The target was a YheU family protein from Geomonas.

Target sequence: MIRQLDETDDLEMVDVPYDRLNTETLRSVISEFVTRDWDEMGFYHYTLDEKTDQVMAQLKSGKAKLVFDPLTNSCNIIPVT

Starting antibody Fv, with heavy (HC) and light (LC) chains each numbered sequentially: VH: QVQLVESGPGLVQPSQSLSITCTVSGFSLTSNGVHWVRQSPGKGLEWLGVINFLGIPDYNAAFISRLSITKDNSKSQVFFKMNSLQPNDTAVYYCDRSSKGIPAMDYWGQGTLVTVSA VL: DVLMTQSPLSLPVSLGDQASISCRSSQTILSSSGNTYLEWYLQKPGQSPKLLIYKVSNRFYGVPDRFSGSGSGTDFTLKISRVEAEDLGVYYCFQRNDSSATFGGGTKLEIK

Computed backbone of the complex, before any changes:
Amino acid sequence: MIRQLDETDDLEMVDVPYDRLNTETLRSVISEFVTRDWDEMGFYHYTLDEKTDQVMAQLKSGKAKLVFDPLTNSCNIIPVT
Amino acid sequence: QVQLVESGPGLVQPSQSLSITCTVSGFSLTSNGVHWVRQSPGKGLEWLGVINFLGIPDYNAAFISRLSITKDNSKSQVFFKMNSLQPNDTAVYYCDRSSKGIPAMDYWGQGTLVTVSA
Amino acid sequence: DVLMTQSPLSLPVSLGDQASISCRSSQTILSSSGNTYLEWYLQKPGQSPKLLIYKVSNRFYGVPDRFSGSGSGTDFTLKISRVEAEDLGVYYCFQRNDSSATFGGGTKLEIK
């Protein structure tokens, strides 16, 4: 990650409550995340839809949360600590 | 300084369950996956399963009916449980790290020998 | 299931020799991402396996450049340009695709 020494270096991830997205949008966001992280997510014996279902279950159980990264203009899913 | 240490029972009676704890240090379970591999004279190295940074597990199809991998991020521990052990499950069991940067088993524990009595 | 076949099973060498170890898969190793997840590990006596090469040809940190990985499809090779004493042990290939994860049977690199 290469960062400039300007004000964009201080941008933080923004929590996005998953339940404020309609189901179609939420599945699309999760599917894009799984596809982008295939090196970690694609090691498994599951289809993209099945993997999306697994991540959705983590969000609904509170074990993971959806965040927006303003530096990459994309959503990520991270574990709740 | 990355370290993984397996702690298991050593000896297991036939048809009983095996529980092994992998304690990790030098990295976080919230950003890394942990794999399980065993090594036996008859079958060599076998990949058993993984639990990823989100806490989602995946298993070798041959073991999925009797294997459960879970973790506690705050304790830096991963838990391996396998049911219905038989003598051919005798092996050295390893836990291993993977990460997004190096999507391979880059650091291995020392392994723990599990013997299933005949 | 993907079967990984290594050859030779035993490779006797003199120090300074070039060594070449083959790994063949029963089917093409290609994930949905278009990547080939093929890895090489070295296990020295009394030790755990150690990662040498990942994604066919990438050396892990600290692995000397005398180690090189290559291949595609079903045929993969690990080469050691000049064998040193610290290179002796058993070499394993490992693959994963979208449905399986499998080790080869091993190749023992030993002194003639």
């Amino acid at each position: 990650m290469i960062r400039q020494l300007d004000e964009t270096d201080d941008l933080e991830m923004v929590d996005v409550p998953y339940d404020r997205l309609n189901t179609e949008t939420l599945r699309s966001v999760i599917s894009e995340f799984v596809t982008r992280d295939w090196d970690e997510m694609g090691f498994y014996h599951y289809t993209l839809d099945e993997k999306t279902d697994q991540v959705m279950a983590q969000l609904k159980s509170g074990k993971a949360k959806l965040v927006f990264d303003p530096l990459t203009n994309s959503c990520n899913i991270i574990p709740v600590t | 300084q990355v370290q993984l240490v397996e702690s298991g029972p050593g000896l297991v009676q036939p048809s009983q369950s095996l529980s092994i704890t992998c304690t990790v240090s030098g990295f976080s379970l919230t950003s890394n996956g942990v794999h399980w591999v065993r090594q036996s004279p008859g079958k060599g190295l076998e990949w058993l399963g993984v639990i990823n940074f989100l806490g989602i597990p995946d298993y070798n199809a041959a073991f999925i009916s009797r294997l459960s991998i879970t973790k506690d991020n705050s304790k830096s521990q991963v838990f391996f449980k396998m049911n219905s052990l038989q003598p051919n499950d005798t092996a050295v069991y390893y836990c291993d790290r993977s990460s997004k940067g190096i999507p391979a088993m880059d650091y291995w524990g020392q392994g723990t020998l599990v013997t299933v009595s005949a | 299931d993907v079967l990984m076949t290594q050859s030779p099973l035993s490779l006797p060498v003199s120090l300074g020799d070039q060594a070449s170890i083959s790994c063949r898969s029963s089917q093409t190793i290609l994930s949905s991402s278009g990547n080939t997840y093929l890895e090489w590990y070295l296990q020295k006596p009394g030790q755990s396996p150690k990662l040498l090469i990942y994604k066919v040809s990438n050396r892990f940190y600290g692995v000397p450049d005398r180690f090189s990985g290559s291949g595609s499809g079903t045929d993969f090779t690990l080469k050691i340009s000049r064998v040193e004493a610290e290179d002796l042990g058993v070499y394993y290939c490992f693959q994963r695709n979208d449905s399986s994860a499998t080790f080869g049977g091993g190749t023992k690199l030993e002194i003639k």

All structures and binding changes described here were computed from models of the interface, not measured.

The first round paired HC Asp58Phe + LC Tyr37Met. HC Asp58 had hydrogen-bonded to the target's His45 and lain against Tyr44 and Tyr46, while LC Tyr37 hydrogen-bonded to target Asp39. Predicted binding was weaker, so the starting design remained the reference, the best design so far. Both new side chains still touched the target, but neither could keep those hydrogen bonds, a loss that new contacts elsewhere apparently did not repay.

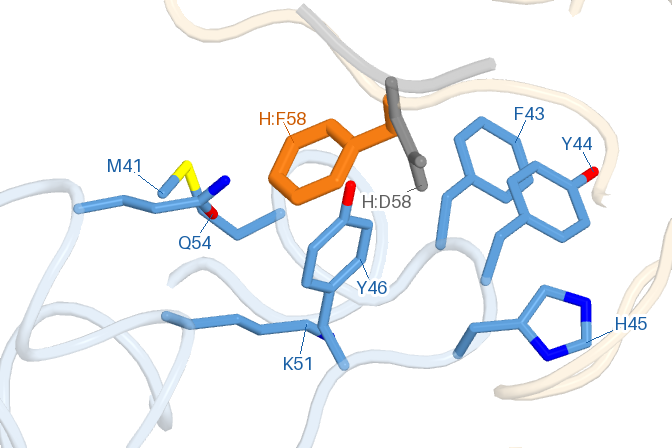
HC Asp58Phe near target Phe43, Tyr44, His45 and Tyr46, with the old side chain gray, the new one orange and the target blue. Here and below, any dashes link polar atoms that lie close in one sampled model; the discussion ignores those that don't recur across predictions.

Next came HC Phe53Val + LC Asp98Tyr. The phenylalanine had rested on target Glu40 and Pro79, whereas the aspartate only grazed Trp38 and the neighboring loop. This pair was predicted to bind more weakly and was dropped. The valine reached only target Met41, and the tyrosine stayed peripheral, suggesting that a useful ring had been given up for little.

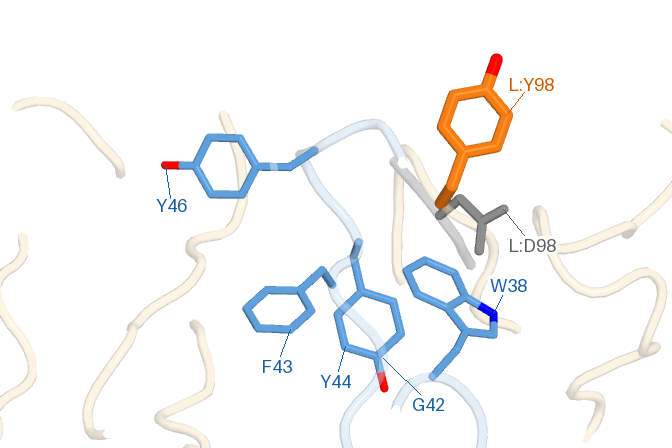
LC Asp98Tyr beside target Trp38, Phe43 and Tyr44.

Round three tried HC Val50Leu + HC Lys100Arg. The valine had contacted target Phe43, and the lysine formed a salt bridge with target Asp37. The predicted effect was positive, and this became the reference. The leucine now met target Gly42 and the arginine lay along Glu40. Nearby, HC Asn52 gained a hydrogen bond to the target's Met41 backbone, and the HC Gly101 backbone gained one to Glu40. A closer fit along this stretch may explain the gain, though neither substitution was tested alone.

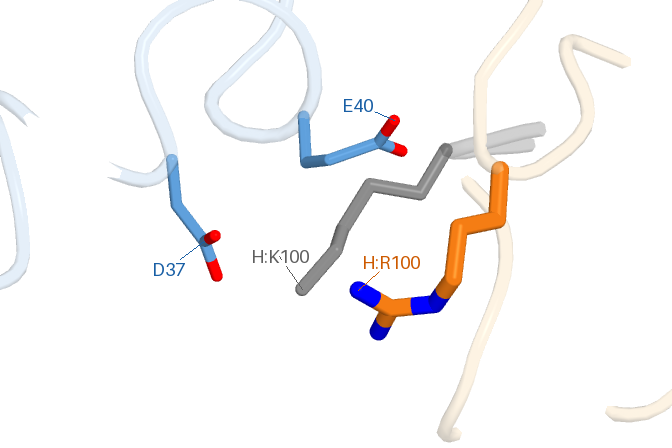
HC Lys100Arg with target Asp37 and Glu40.

Round four made HC Phe53Tyr + LC Asn97Asp. In the new reference, the phenylalanine sat against target Phe33, Met41 and Pro79, and the asparagine merely brushed Tyr44. The pair was predicted to stabilize the complex, and both were carried forward. The tyrosine ring contacted target Glu40 and Pro79 while adding a hydrogen bond to Asp37. With LC Asp97 still marginal, the new hydroxyl was the likelier contributor.

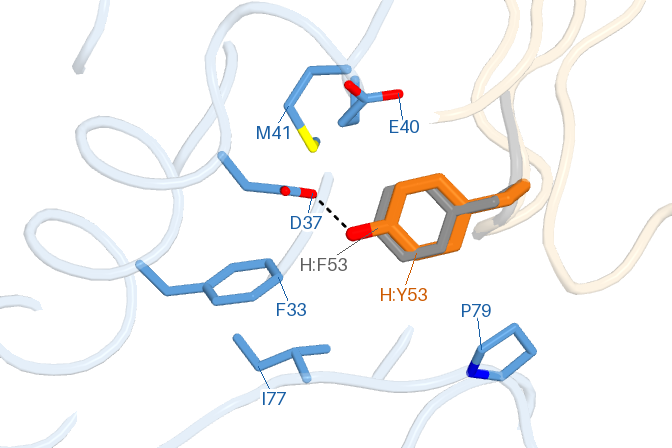
HC Phe53Tyr among target Phe33, Asp37, Glu40, Met41 and Pro79.

HC Pro103Trp + LC Tyr37His changed residues that both touched target Asp39, the tyrosine through a hydrogen bond. Predicted binding was essentially unchanged, and the reference stayed. The histidine preserved that bond and the tryptophan extended to target Glu40, but HC Trp47 and HC Leu50 lost contacts. Gains and losses may have canceled.

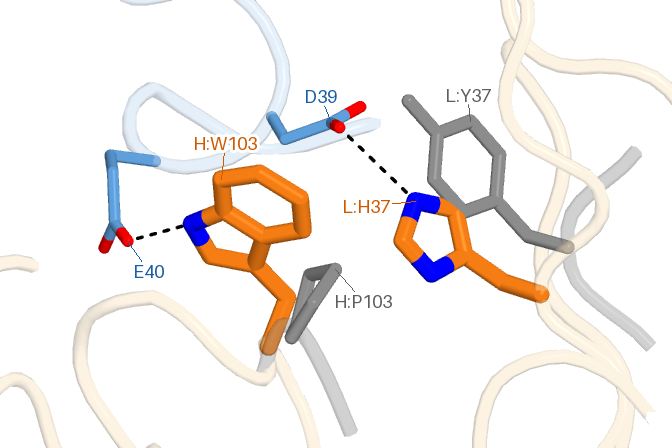
HC Pro103Trp + LC Tyr37His around target Asp39 and Glu40.

The sixth round, HC Tyr53Glu + HC Arg100Pro, replaced the tyrosine hydrogen-bonded to target Asp37 and the arginine that by now formed a salt bridge with it. Predicted binding was much weaker, and the pair was discarded. The model could not place this variant reliably, so its contacts were unknown. Adding a negative charge and removing a positive one beside target Asp37 and Glu40 was a plausible cause.

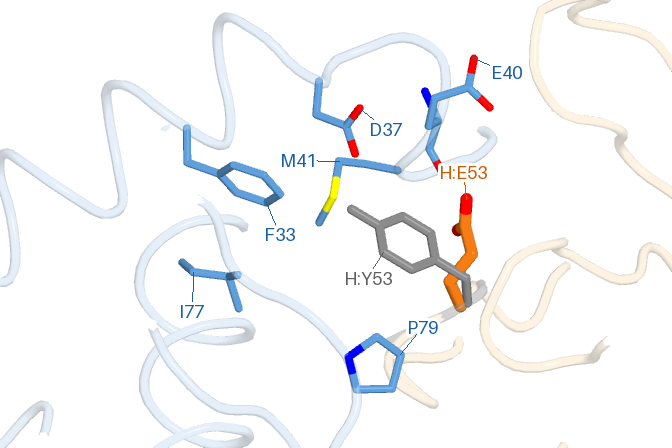
HC Tyr53Glu, laid onto the earlier design's pose, near target Asp37, Glu40 and Pro79.

HC Leu54Phe + HC Asp58Ser followed. The leucine had nestled among target Met41, Ile77, Ile78 and Pro79, its backbone hydrogen-bonded to Gln58. The aspartate bonded to the target's Tyr44 and His45. The variant was predicted to bind far more weakly and was set aside. The phenylalanine reached target Phe33 and Ala64 but lost Ile78 and the Gln58 bond, and the serine kept only a contact with Tyr44. The ring may have been too bulky, and the serine too short.

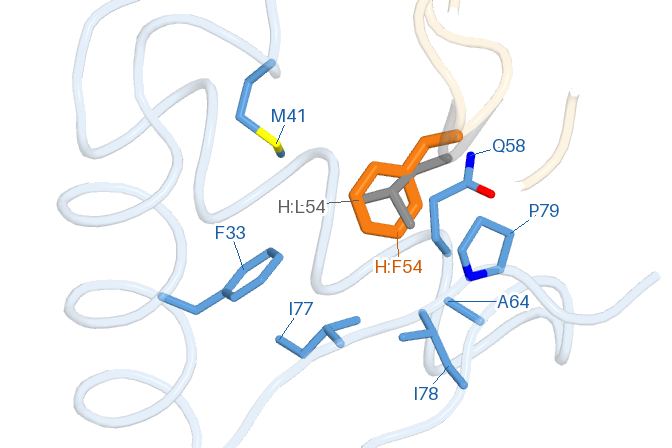
HC Leu54Phe among target Phe33, Met41, Gln58, Ile77, Ile78 and Pro79.

In round eight, HC Tyr53Arg + LC Ser99Gly altered the tyrosine spanning target Asp37, Glu40 and Pro79, and a serine whose backbone hydrogen-bonded to His45. This was expected to hurt binding and was not kept. The arginine made a salt bridge with target Asp37 but gave up the ring's packing, while the glycine and HC Asp58 each lost a bond to His45. A matching charge seemed insufficient compensation.

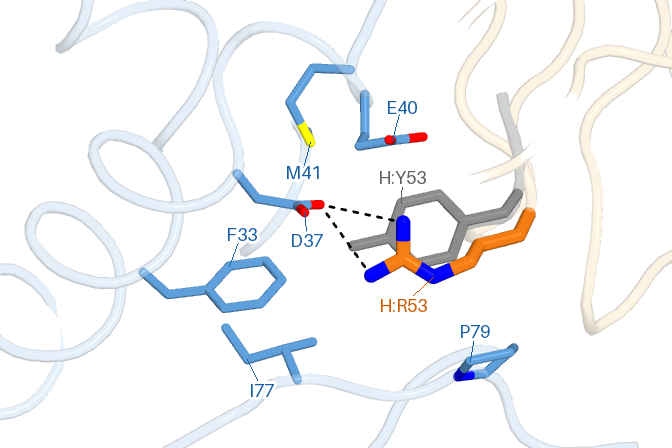
HC Tyr53Arg near target Asp37, Glu40 and Pro79.

Round nine tested HC Leu54Tyr + HC Tyr59Leu. The leucine had occupied the target's hydrophobic patch around Ile77, and the tyrosine's backbone bonded to target His45. The predicted effect was strongly negative, leaving the reference in place. No trustworthy arrangement of the complex emerged, so any explanation was tentative, but an aromatic ring at HC 54 may again have been too large.

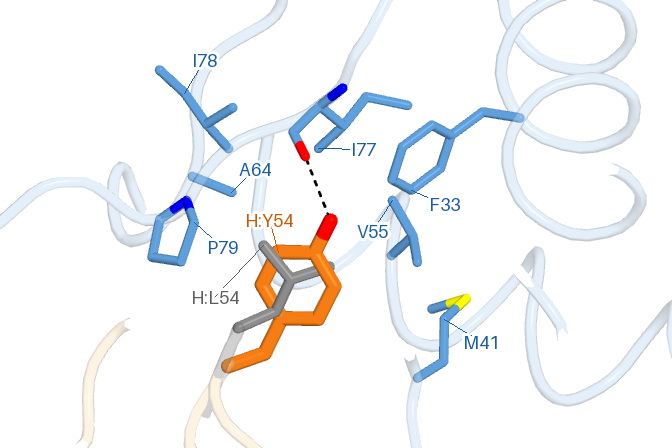
HC Leu54Tyr by target Met41, Ile77, Ile78 and Pro79.

With LC Ser33Asn + LC Ala101Thr, the tenth round changed a serine lying against target Trp38 and an alanine that scarcely reached Phe43. This design was predicted to bind more tightly and became the reference. The threonine settled against target Tyr44, whereas the asparagine only skimmed Trp38 and Asp39. Threonine's extra bulk may have filled a gap, although the pairing left the credit uncertain.

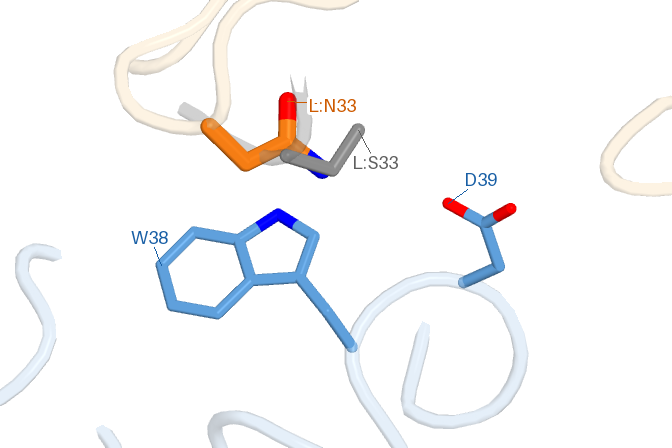
LC Ser33Asn beside target Trp38 and Asp39.

Then came HC Ser31Arg + HC Ile56Phe. The serine had no consistent target contact, while the isoleucine fitted against the target's Phe43, Gln54, Val55 and Gln58. The pair was predicted to destabilize the complex greatly and was rejected. The phenylalanine kept those neighbors and added Met41, and the arginine found no steady partner. The contacts did not explain the loss, though crowding was possible.

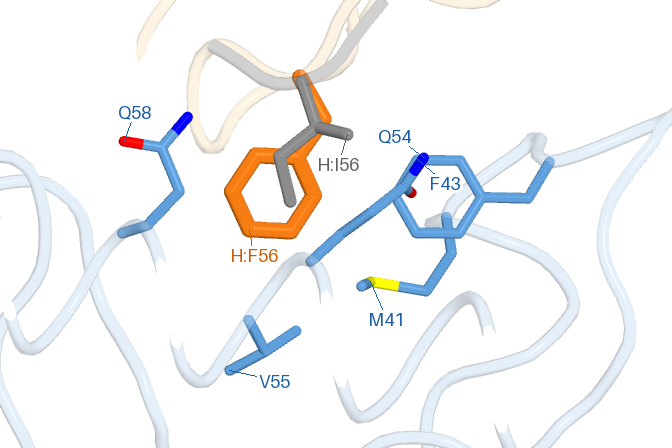
HC Ile56Phe with target Met41, Phe43, Gln54, Val55 and Gln58.

Round twelve combined HC Tyr53Ala + HC Tyr59Gln. HC Tyr53 had bonded to target Asp37 and covered Glu40, Met41 and Pro79, while HC Tyr59 by then only grazed His45. Predicted binding was far weaker, so neither was retained. The alanine hardly reached target Pro79, and HC Leu50 and HC Asn52 also lost interactions. The glutamine remained marginal, making the missing ring at HC 53 the likelier cause.

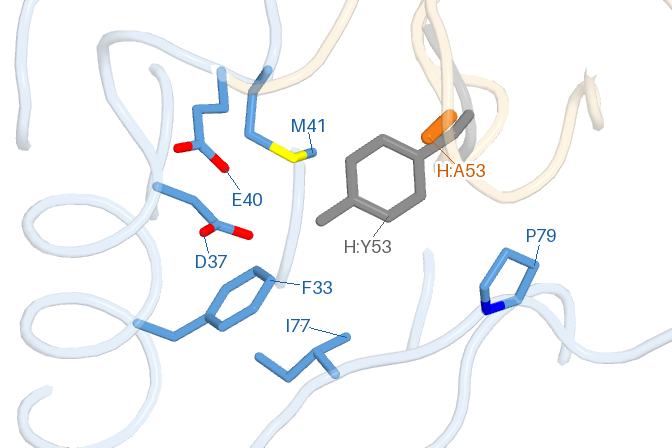
HC Tyr53Ala near target Asp37, Glu40, Met41 and Pro79.

HC Tyr53His + LC Tyr37Leu replaced the tyrosines hydrogen-bonded to target Asp37 and Asp39, respectively. The change was expected to hurt considerably, and the reference held. Both bonds disappeared, as did a salt bridge from LC Lys55 to target Asp39. Histidine's smaller ring seemed to fall short of the target, and leucine had no donor to offer the aspartate.

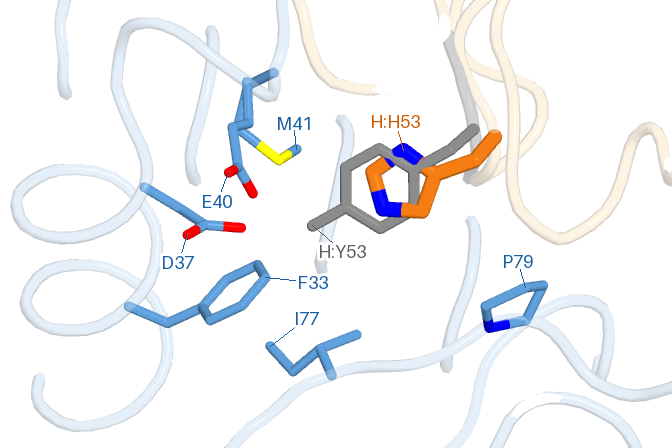
HC Tyr53His facing target Asp37, Glu40, Met41 and Pro79.

Round fourteen introduced HC Asn52Trp + HC Pro103Ile. The asparagine had bonded to the target's Met41 backbone and touched Phe43, and the proline lay against Asp39. This variant was predicted to bind much more weakly and was dropped. Both replacements kept their predecessors' contacts, but HC Tyr53 lost target Asp37, Glu40 and Met41. The large tryptophan may have dislodged its neighbor.

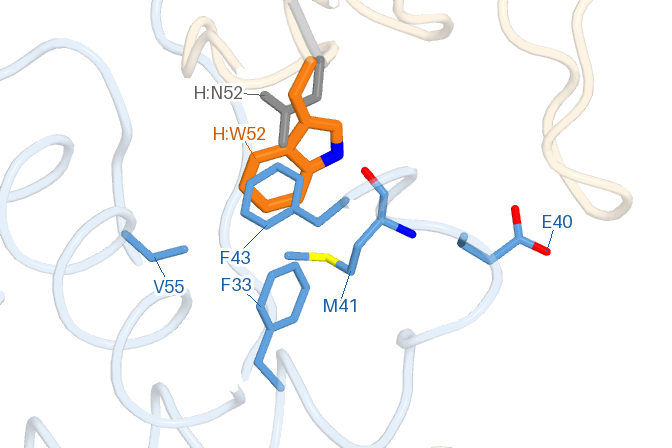
HC Asn52Trp among target Glu40, Met41 and Phe43.

In round fifteen, HC Tyr53Ser + HC Pro103Ala exchanged the tyrosine bonded to target Asp37 and the proline resting on Asp39. The predicted effect was large and negative, and the reference was unchanged. Both small side chains made only glancing contact. Serine offered a hydroxyl, but apparently lacked the reach that tyrosine's ring provided.

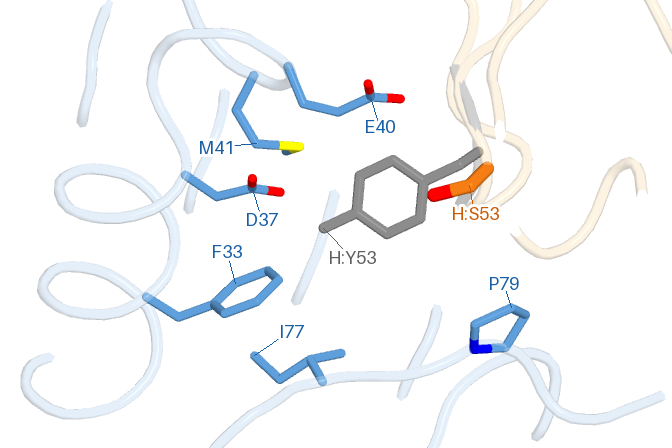
HC Tyr53Ser near target Asp37, Glu40 and Pro79.

The best design overall came from round ten and carried HC Val50Leu + HC Phe53Tyr + HC Lys100Arg + LC Ser33Asn + LC Asn97Asp + LC Ala101Thr. Its predicted binding was much stronger than the starting design's, with a confidently modelled interface.

Final sequence: VH: QVQLVESGPGLVQPSQSLSITCTVSGFSLTSNGVHWVRQSPGKGLEWLGLINYLGIPDYNAAFISRLSITKDNSKSQVFFKMNSLQPNDTAVYYCDRSSRGIPAMDYWGQGTLVTVSA VL: DVLMTQSPLSLPVSLGDQASISCRSSQTILSSNGNTYLEWYLQKPGQSPKLLIYKVSNRFYGVPDRFSGSGSGTDFTLKISRVEAEDLGVYYCFQRDDSSTTFGGGTKLEIK

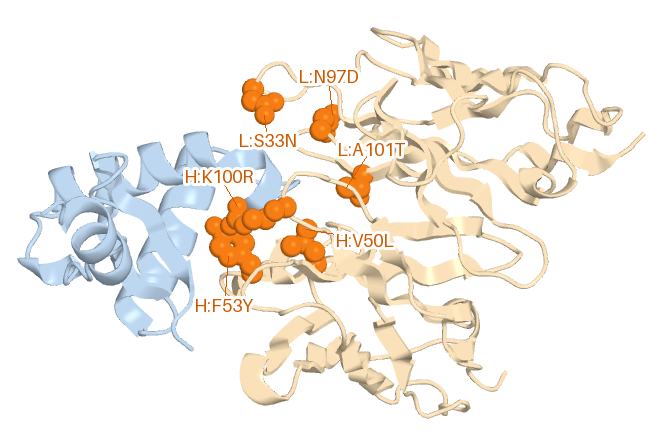
The final complex, with the target pale blue, the binder pale orange and side chains that differ from the start as orange spheres.

Although substitutions always came in pairs, the predictions favored a consistent pattern. The target's acidic Asp37, Asp39 and Glu40 were best met by donors and positive charges: tyrosine at HC 53, arginine at HC 100, lysine at LC 55, and tyrosine or possibly histidine at LC 37. HC 53 appeared to need both a ring to cover target Pro79 and a hydroxyl that reached Asp37.

The target's hydrophobic surface around Met41, Val55 and Ile77 to Pro79 suited branched aliphatic residues, HC Leu54 and HC Ile56. Its Gly42 to Tyr46 loop was served by packing from HC Leu50 and LC Thr101 and by hydrogen bonds from HC Asp58. The predictions argued against bulky aromatics at HC 52, 54 and 56, small or charged residues at HC 53, and giving up the hydrogen bonds at HC 58 or LC 37.